Interviewer: The starting design is an 81-residue minibinder: QIGIYTLDLGKNKLSLRGRAKDDLELFLAFMGPFVEEVRDDEEVVRIFEEIKNGREMSEEELDRKMQAGVRLLSRRVRAAR

Its target is a SnoaL-like domain-containing protein: MRNPSDVVKAYFDAWSAKDEAKVRGTLAPGVRFEGVLASAEGVEACVKGLVHGMWKVSPRMTVLHRFVDGDDVLTWFEIHPFDKGPVQVANWSHVEDGLITHIRVTFDPRPMLEAR

Structure prediction before any mutation:
Amino acid sequence: MRNPSDVVKAYFDAWSAKDEAKVRGTLAPGVRFEGVLASAEGVEACVKGLVHGMWKVSPRMTVLHRFVDGDDVLTWFEIHPFDKGPVQVANWSHVEDGLITHIRVTFDPRPMLEAR
Amino acid sequence: QIGIYTLDLGKNKLSLRGRAKDDLELFLAFMGPFVEEVRDDEEVVRIFEEIKNGREMSEEELDRKMQAGVRLLSRRVRAAR
């Protein structure tokens, strides 16, 4: 069973590679995503929101740091919405049985809302 | 005025929240793949084309169209699957 740090690293590596199938492979069937501007329930909604939302809004993404506390993983990364930025993002991910079950993100949405 | 625009496909849900004009580009990006699933549905295509021009609407009019659009889209995608 993949430990929490490894599965979350795989999620972000798949994001960097724009590999939808690999992102899907890191998510539990009932995954719940809670963000500043959006939320999603279920693998399809989470993956489609990422692929057709965030990957289009900010094609570039750079992981800066990752911190692990048991089943909880915090990833600090950057995005560039509408080719502006950078915007720093904190991602909290919870892992159960080698799959991500919950994701919460926080960031300042103003650059994204103003850039559009 | 904060709107909540939920694409509800049963076991999968995607919600966007915020002011309609602030959300417009994100809304179109998030809903686009689902509109594509039902691209032959003239009613869905028409309402989403109207929403694309939503910067010219009042905030209240755009909010109403986005709500109507996402509700319609939810029904039509569920029906097509």
């Amino acid at each position: 069973m993949r430990n929490p740090s490894d599965v979350v690293k795989a999620y972000f590596d798949a994001w960097s590679a724009k590999d939808e199938a690999k992102v899907r492979g890191t998510l539990a069937p009932g995954v719940r995503f809670e963000g500043v501007l959006a939320s999603a329930e279920g693998v399809e909604a989470c993956v489609k929101g990422l692929v057709h939302g965030m990957w289009k809004v900010s094609p570039r993404m750079t992981v800066l740091h990752r911190f692990v506390d048991g089943d909880d993983v915090l990833t600090w990364f950057e995005i560039h919405p509408f080719d502006k930025g950078p915007v720093q993002v904190a991602n909290w991910s919870h892992v159960e049985d080698g799959l991500i079950t919950h994701i919460r993100v926080t960031f300042d949405p103003r650059p994204m809302l103003e850039a559009r | 005025q904060i709107g909540i625009y939920t694409l509800d496909l049963g076991k999968n849900k995607l919600s966007l929240r915020g002011r309609a004009k602030d959300d417009l580009e994100l809304f179109l990006a998030f809903m686009g793949p689902f509109v594509e699933e039902v691209r032959d549905d003239e009613e869905v295509v028409r309402i989403f084309e109207e929403i694309k021009n939503g910067r010219e609407m009042s905030e209240e009019e755009l909010d109403r169209k986005m709500q109507a659009g996402v509700r319609l889209l939810s029904r039509r995608v569920r029906a097509a699957r």

How does the binder sit?

Designer: Its second strand pairs with the target's backbone at Leu37, Ser39 and Glu41, while its first helix lies against target Lys48, His52 and Gly53. Residues are the binder's unless I assign them to the target. All structures and binding outcomes here are computed, with no measurements behind them.

Interviewer: I only want designs that improve binding. Does D22N/E25R qualify?

Designer: It doesn't; predicted binding falls sharply, with no reliable pose. Asp22 forms a salt bridge with target Arg116, while Glu25 has no steady partner. Losing negative charge near that arginine may hurt, but the edits aren't separated.

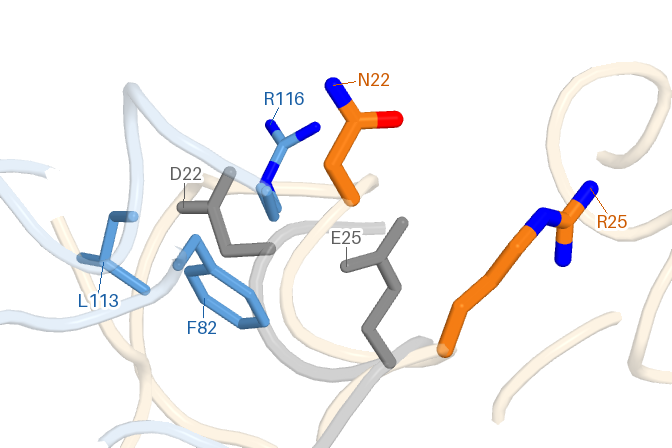
D22N/E25R overlaid on the earlier pose, with old side chains gray, new ones orange, and target Phe82, Leu113 and Arg116 blue. Only one of the repeated predictions is pictured each time, with dashes for its possible hydrogen bonds; only those that persist from model to model count as bonds in the text.

Interviewer: Is L9K/N12K affinity-enhancing, affinity-reducing or neutral?

Designer: Strongly affinity-reducing in the prediction, and its placement is uncertain. Leu9 only grazes the target, but Asn12 hydrogen-bonds to the backbone of target Val43, Glu44 and Ala45, apparently capping that helix. Lysine probably can't substitute, though either edit could be responsible.

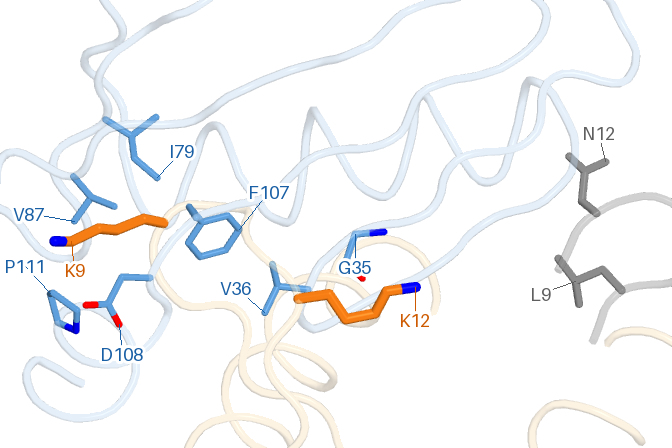
L9K/N12K overlaid on the earlier pose, with target Gly35, Val36 and Phe107.

Interviewer: Assume L14Y is introduced. Is binding predicted to drop?

Designer: Yes, steeply. Leu14 makes only glancing contacts. Tyrosine rests against target Ala45 and Lys48, but Lys13 loses its packing with target Glu41, and Phe30 with target Gly53. The larger ring may wedge the surfaces apart.

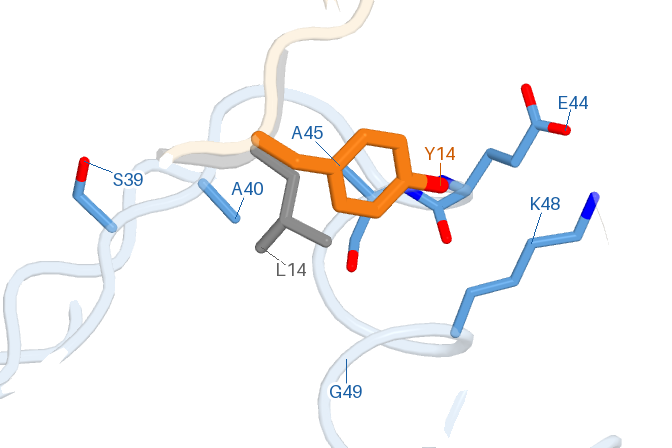
L14Y with target Ala45, Lys48 and Gly49.

Interviewer: Does R17E/N53R weaken or strengthen binding?

Designer: It strengthens predicted binding and becomes the baseline. Position 17 keeps its backbone pairing with target Leu37 but loses a hydrogen bond to target Gly35; position 53 has no steady contact either way. Leu14, Asp22 and Glu25 gain contacts with target Leu50, Arg116 and Phe82, respectively, while Lys13 stops packing against target Glu41. The binder may settle better, but neither edit can take sole credit.

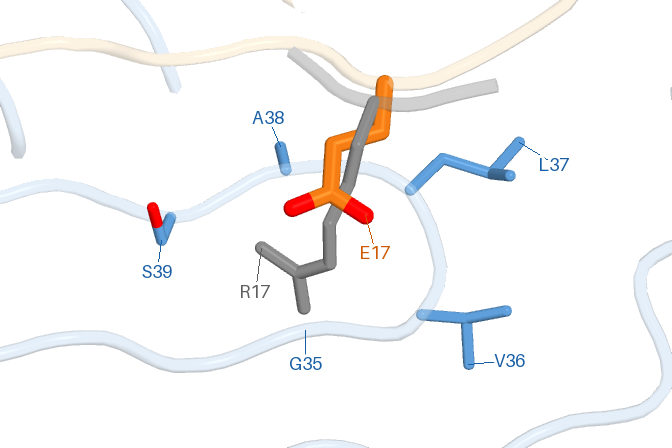
R17E with target Gly35 and Leu37.

Interviewer: Is the N12L design a better binder than that baseline?

Designer: No, it's predicted to be far poorer, without a dependable pose. Leucine is about asparagine's size but lacks its amide, suggesting that the hydrogen bonds at the start of the target helix matter.

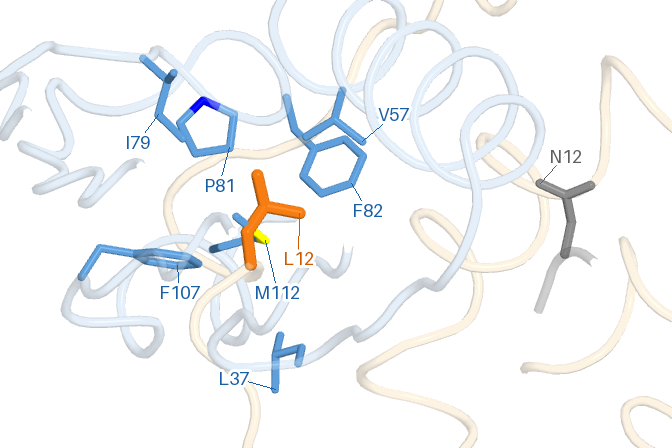
N12L overlaid on the earlier pose, with target Leu37, Val57 and Phe82.

Interviewer: Would you call E37A a stronger or weaker binder?

Designer: Much weaker, as modelled. Glu37 forms a salt bridge with target Lys48 in this baseline. Alanine removes both charge and reach, either of which might matter, and no convincing pose emerges.

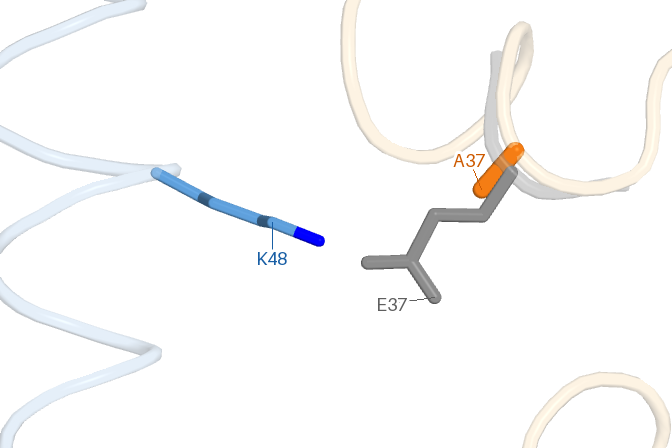
E37A overlaid on the earlier pose, with target Lys48.

Interviewer: Does K13R/E25R qualify as an improvement?

Designer: It doesn't; computed binding goes far down. Lys13 pairs with the backbone of target Glu41, and Glu25 lies against target Phe82 and Arg116. With the design's placement uncertain, I can't say what either arginine does.

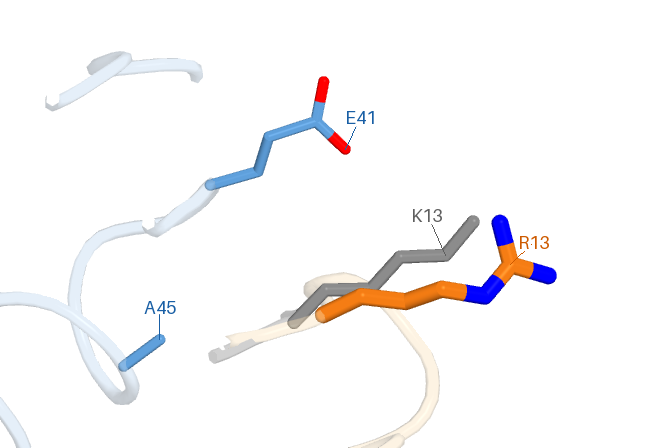
K13R overlaid on the earlier pose, with target Glu41 and Ala45.

Interviewer: How would you classify D23L?

Designer: Affinity-enhancing in the prediction, so it joins R17E/N53R in the baseline. Asp23 skims target Leu113 and Arg116, whereas leucine has no steady contact. Neighbouring Asp22 gains packing against target Leu113 and loses its backbone hydrogen bond to target Arg116. The benefit looks indirect, perhaps reflecting leucine's greater preference for helices.

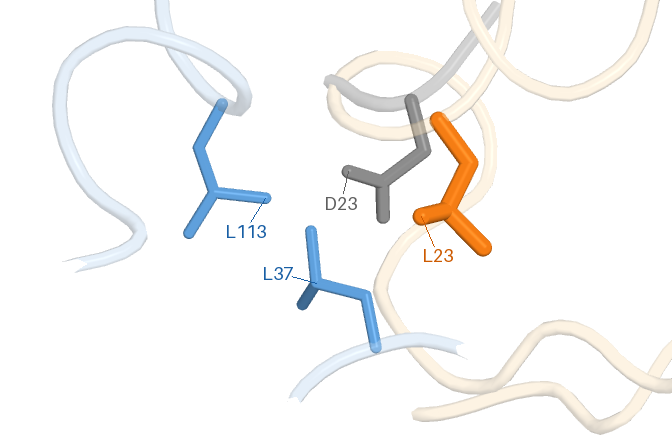
D23L with target Leu37 and Leu113.

Interviewer: Suppose A29V is made. Does binding drop?

Designer: No, it's predicted to stay level, so Ala29 stays. Alanine brushes target Gly53 and Val57; valine sits against target Gly53 and Lys56. Leu14 loses contact with target Gly49, possibly offsetting that gain.

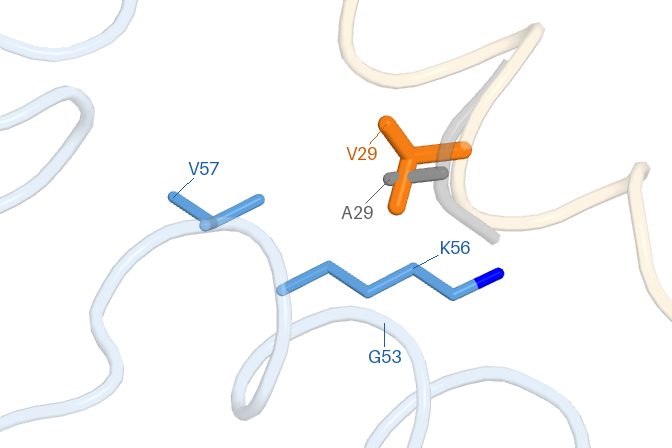
A29V with target Gly53, Lys56 and Val57.

Interviewer: Does E17R/E25R weaken or strengthen binding?

Designer: Neither; predicted binding is steady, and the baseline stands. Position 17 keeps its backbone bond to target Leu37. Arg25 retains contact with target Phe82 and adds a salt bridge to target Glu114, without net benefit for the pair.

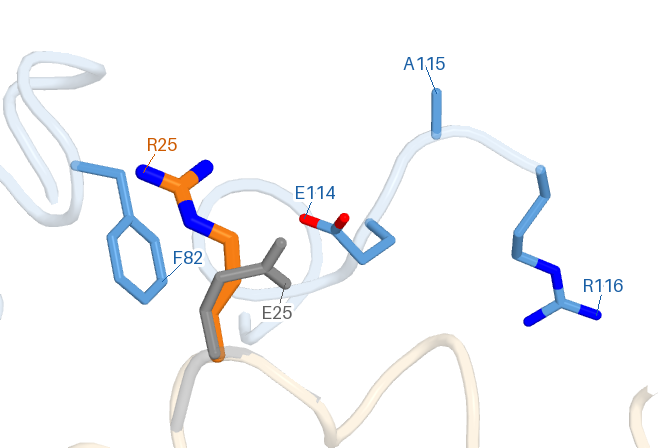
E25R with target Phe82 and Glu114.

Interviewer: Is N12Y/S15F better than the baseline?

Designer: No, it's a far poorer binder by prediction. Tyr12 still touches target Gly42 and Glu44 but loses asparagine's hydrogen bonds. Phe15 keeps the backbone pairing with target Ser39 and adds packing there, while Leu14 loses target Gly49. I suspect the missing cap, though this design doesn't isolate it.

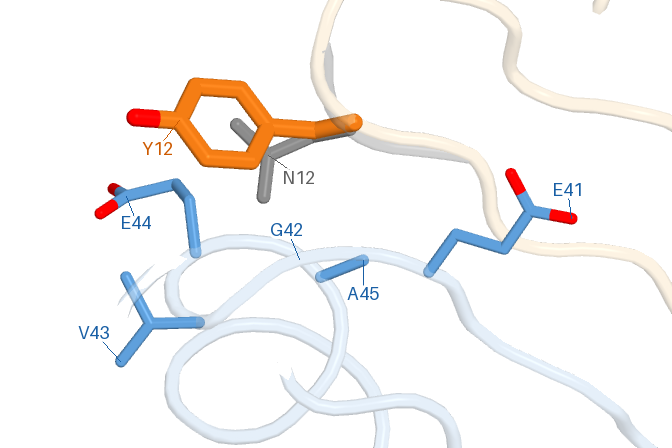
N12Y with target Gly42, Val43, Glu44 and Ala45.

Interviewer: Would S15T make a stronger or weaker binder?

Designer: Neither; it's computed to be comparable, and serine stays. Both residues bond to target Ser39 through the backbone, which threonine's extra methyl apparently leaves undisturbed.

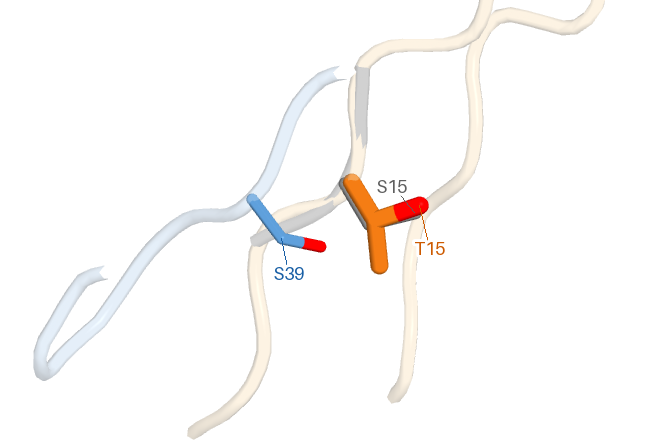
S15T with target Ser39.

Interviewer: Does A29L count as an improvement?

Designer: It doesn't; predicted binding is flat. Leucine reaches target Lys56 and Phe82, beyond alanine's light contacts. As with valine, extra packing here seems to add little, and it isn't kept.

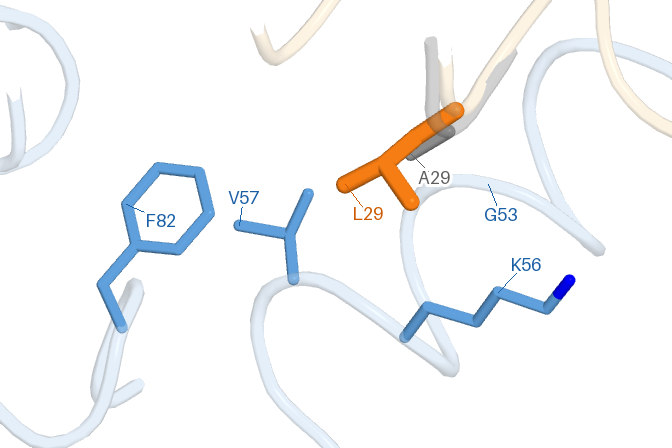
A29L with target Lys56 and Phe82.

Interviewer: Is K13A enhancing, reducing or neutral for affinity?

Designer: Heavily reducing, as modelled, with no trustworthy pose. Lys13 bonds to target Glu41 through its backbone, which alanine could also do, so the contacts don't explain this.

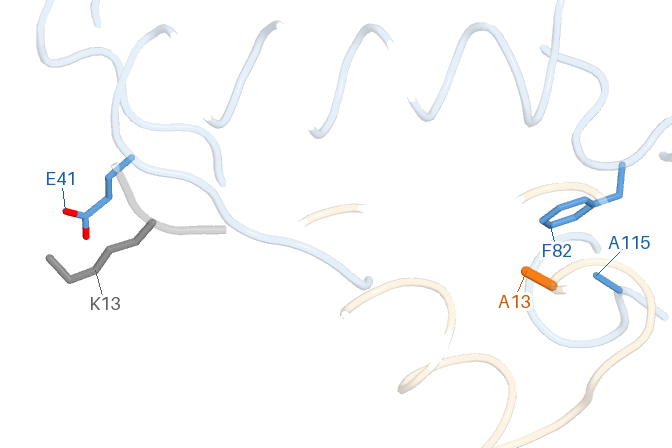
K13A overlaid on the earlier pose, with target Glu41, Phe82 and Ala115.

Interviewer: Assume L16Y/L26F is introduced. Is a drop expected?

Designer: Yes, a large drop is predicted, and the placement becomes unclear. Leu16 rests on target Ala38, and Leu26 on target Val57. Aromatic rings may overcrowd those sites, though one edit alone could be responsible.

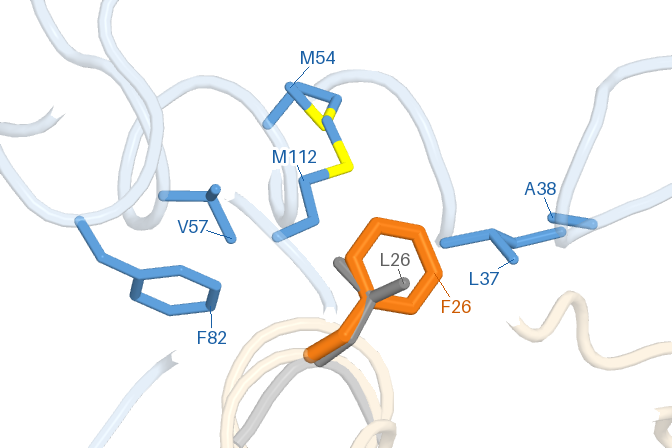
L26F overlaid on the earlier pose, with target Ala38, Met54 and Val57.

Interviewer: Does K13Y weaken or strengthen binding?

Designer: It greatly weakens predicted binding, leaving no reliable pose to show whether the pairing with target Glu41 survives. Designs with alanine, tyrosine or arginine here all fare badly, the last alongside another edit. That suggests a preference for lysine itself.

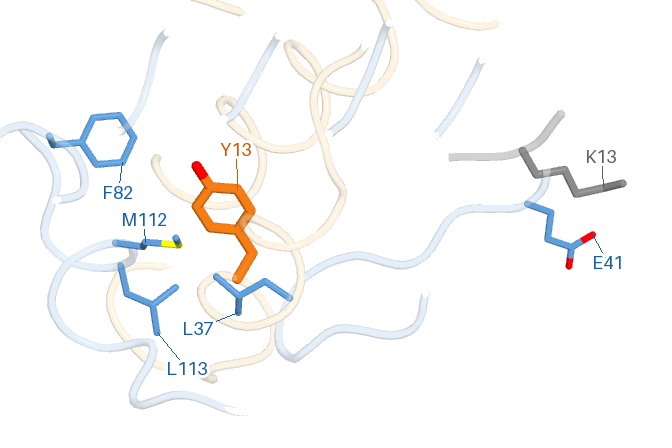
K13Y overlaid on the earlier pose, with target Leu37, Glu41 and Phe82.

Interviewer: Is the F30L design a better binder than the baseline?

Designer: No, they're predicted to be on par, so Phe30 remains. Its ring covers target Leu50, Gly53 and Met54. Leucine keeps the first two contacts, which apparently suffices on this nonpolar patch.

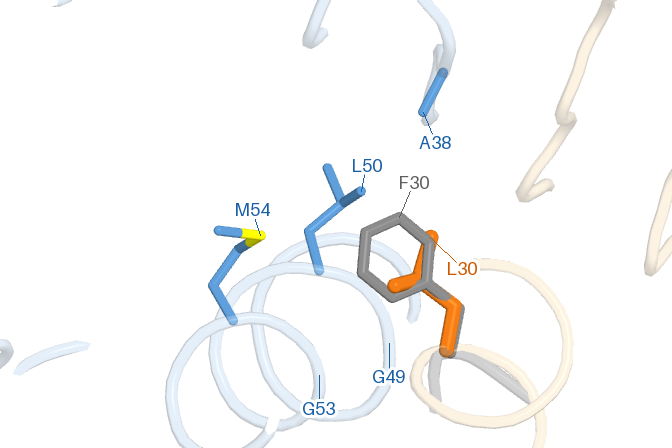
F30L with target Leu50, Gly53 and Met54.

Interviewer: With E37Q, is the result stronger or weaker?

Designer: Neither; modelled binding is comparable, and Glu37 stays. Glutamine loses the salt bridge to target Lys48 but also the repulsion from target Glu44, and Arg81 no longer sits near the like-charged target Lys48. These may cancel. Given alanine's result on the previous baseline, length or polarity may matter more than charge.

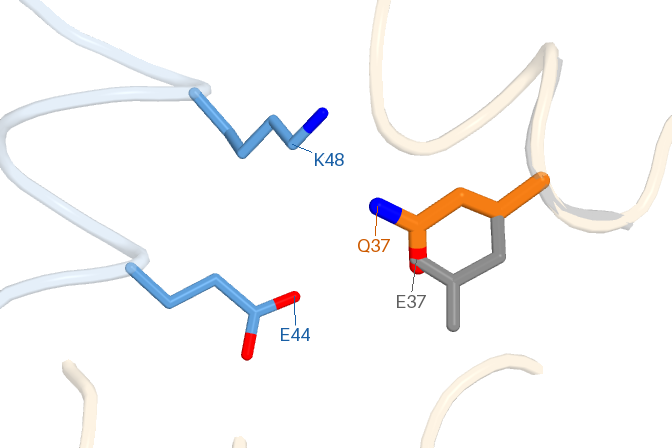
E37Q with target Glu44 and Lys48.

Interviewer: Does D22E qualify as a gain?

Designer: It doesn't; expected binding is flat, so the baseline holds. Both acids lie against target Leu113, and the longer one finds no new partner.

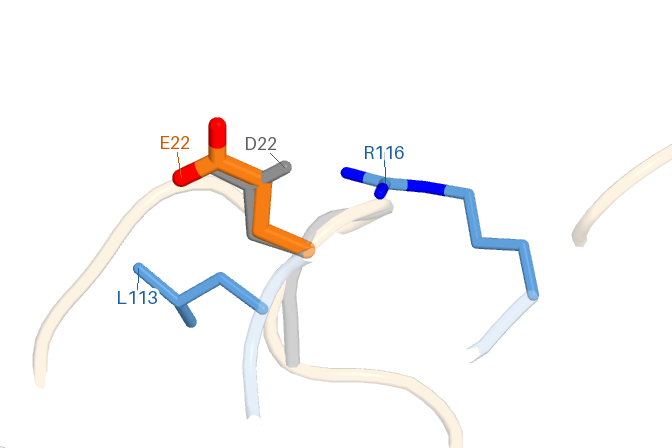
D22E with target Leu113 and Arg116.

Interviewer: Which design is best overall?

Designer: R17E/D23L/N53R, predicted to bind far better than the start: QIGIYTLDLGKNKLSLEGRAKDLLELFLAFMGPFVEEVRDDEEVVRIFEEIKRGREMSEEELDRKMQAGVRLLSRRVRAAR

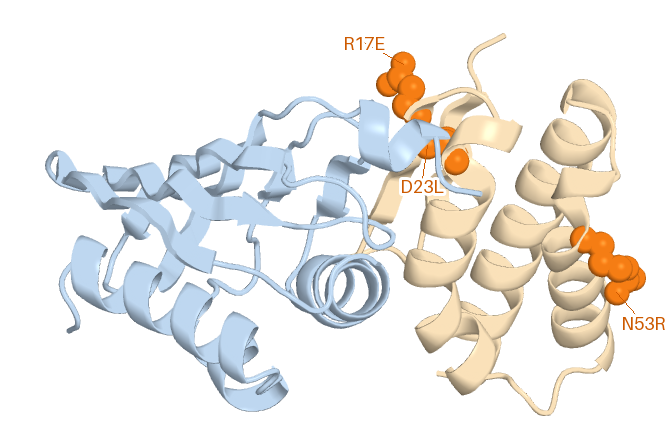
The final complex, with the target pale blue, the binder pale orange and the R17E/D23L/N53R side chains as orange spheres.

Interviewer: What does this target want from a binder?

Designer: The predictions favor a strand paired through positions 13, 15 and 17, preceded by Asn12 capping the target helix. They favor lysine at 13 and leucine at 14, and accept serine or threonine at 15. Leu16, Leu26, Pro33, Phe34 and either phenylalanine or leucine at 30 supply nonpolar packing.

Along the first helix, either acid suits 22, leucine beats aspartate at 23, and glutamate or glutamine suits 37, while enlarging 29 adds nothing evident. R17E/N53R is supported only as a pair. The predictions argue against replacing Asn12 or Lys13, trimming 37 to alanine, combining D22N with E25R, or putting aromatic bulk at 14, or at 16 and 26 together.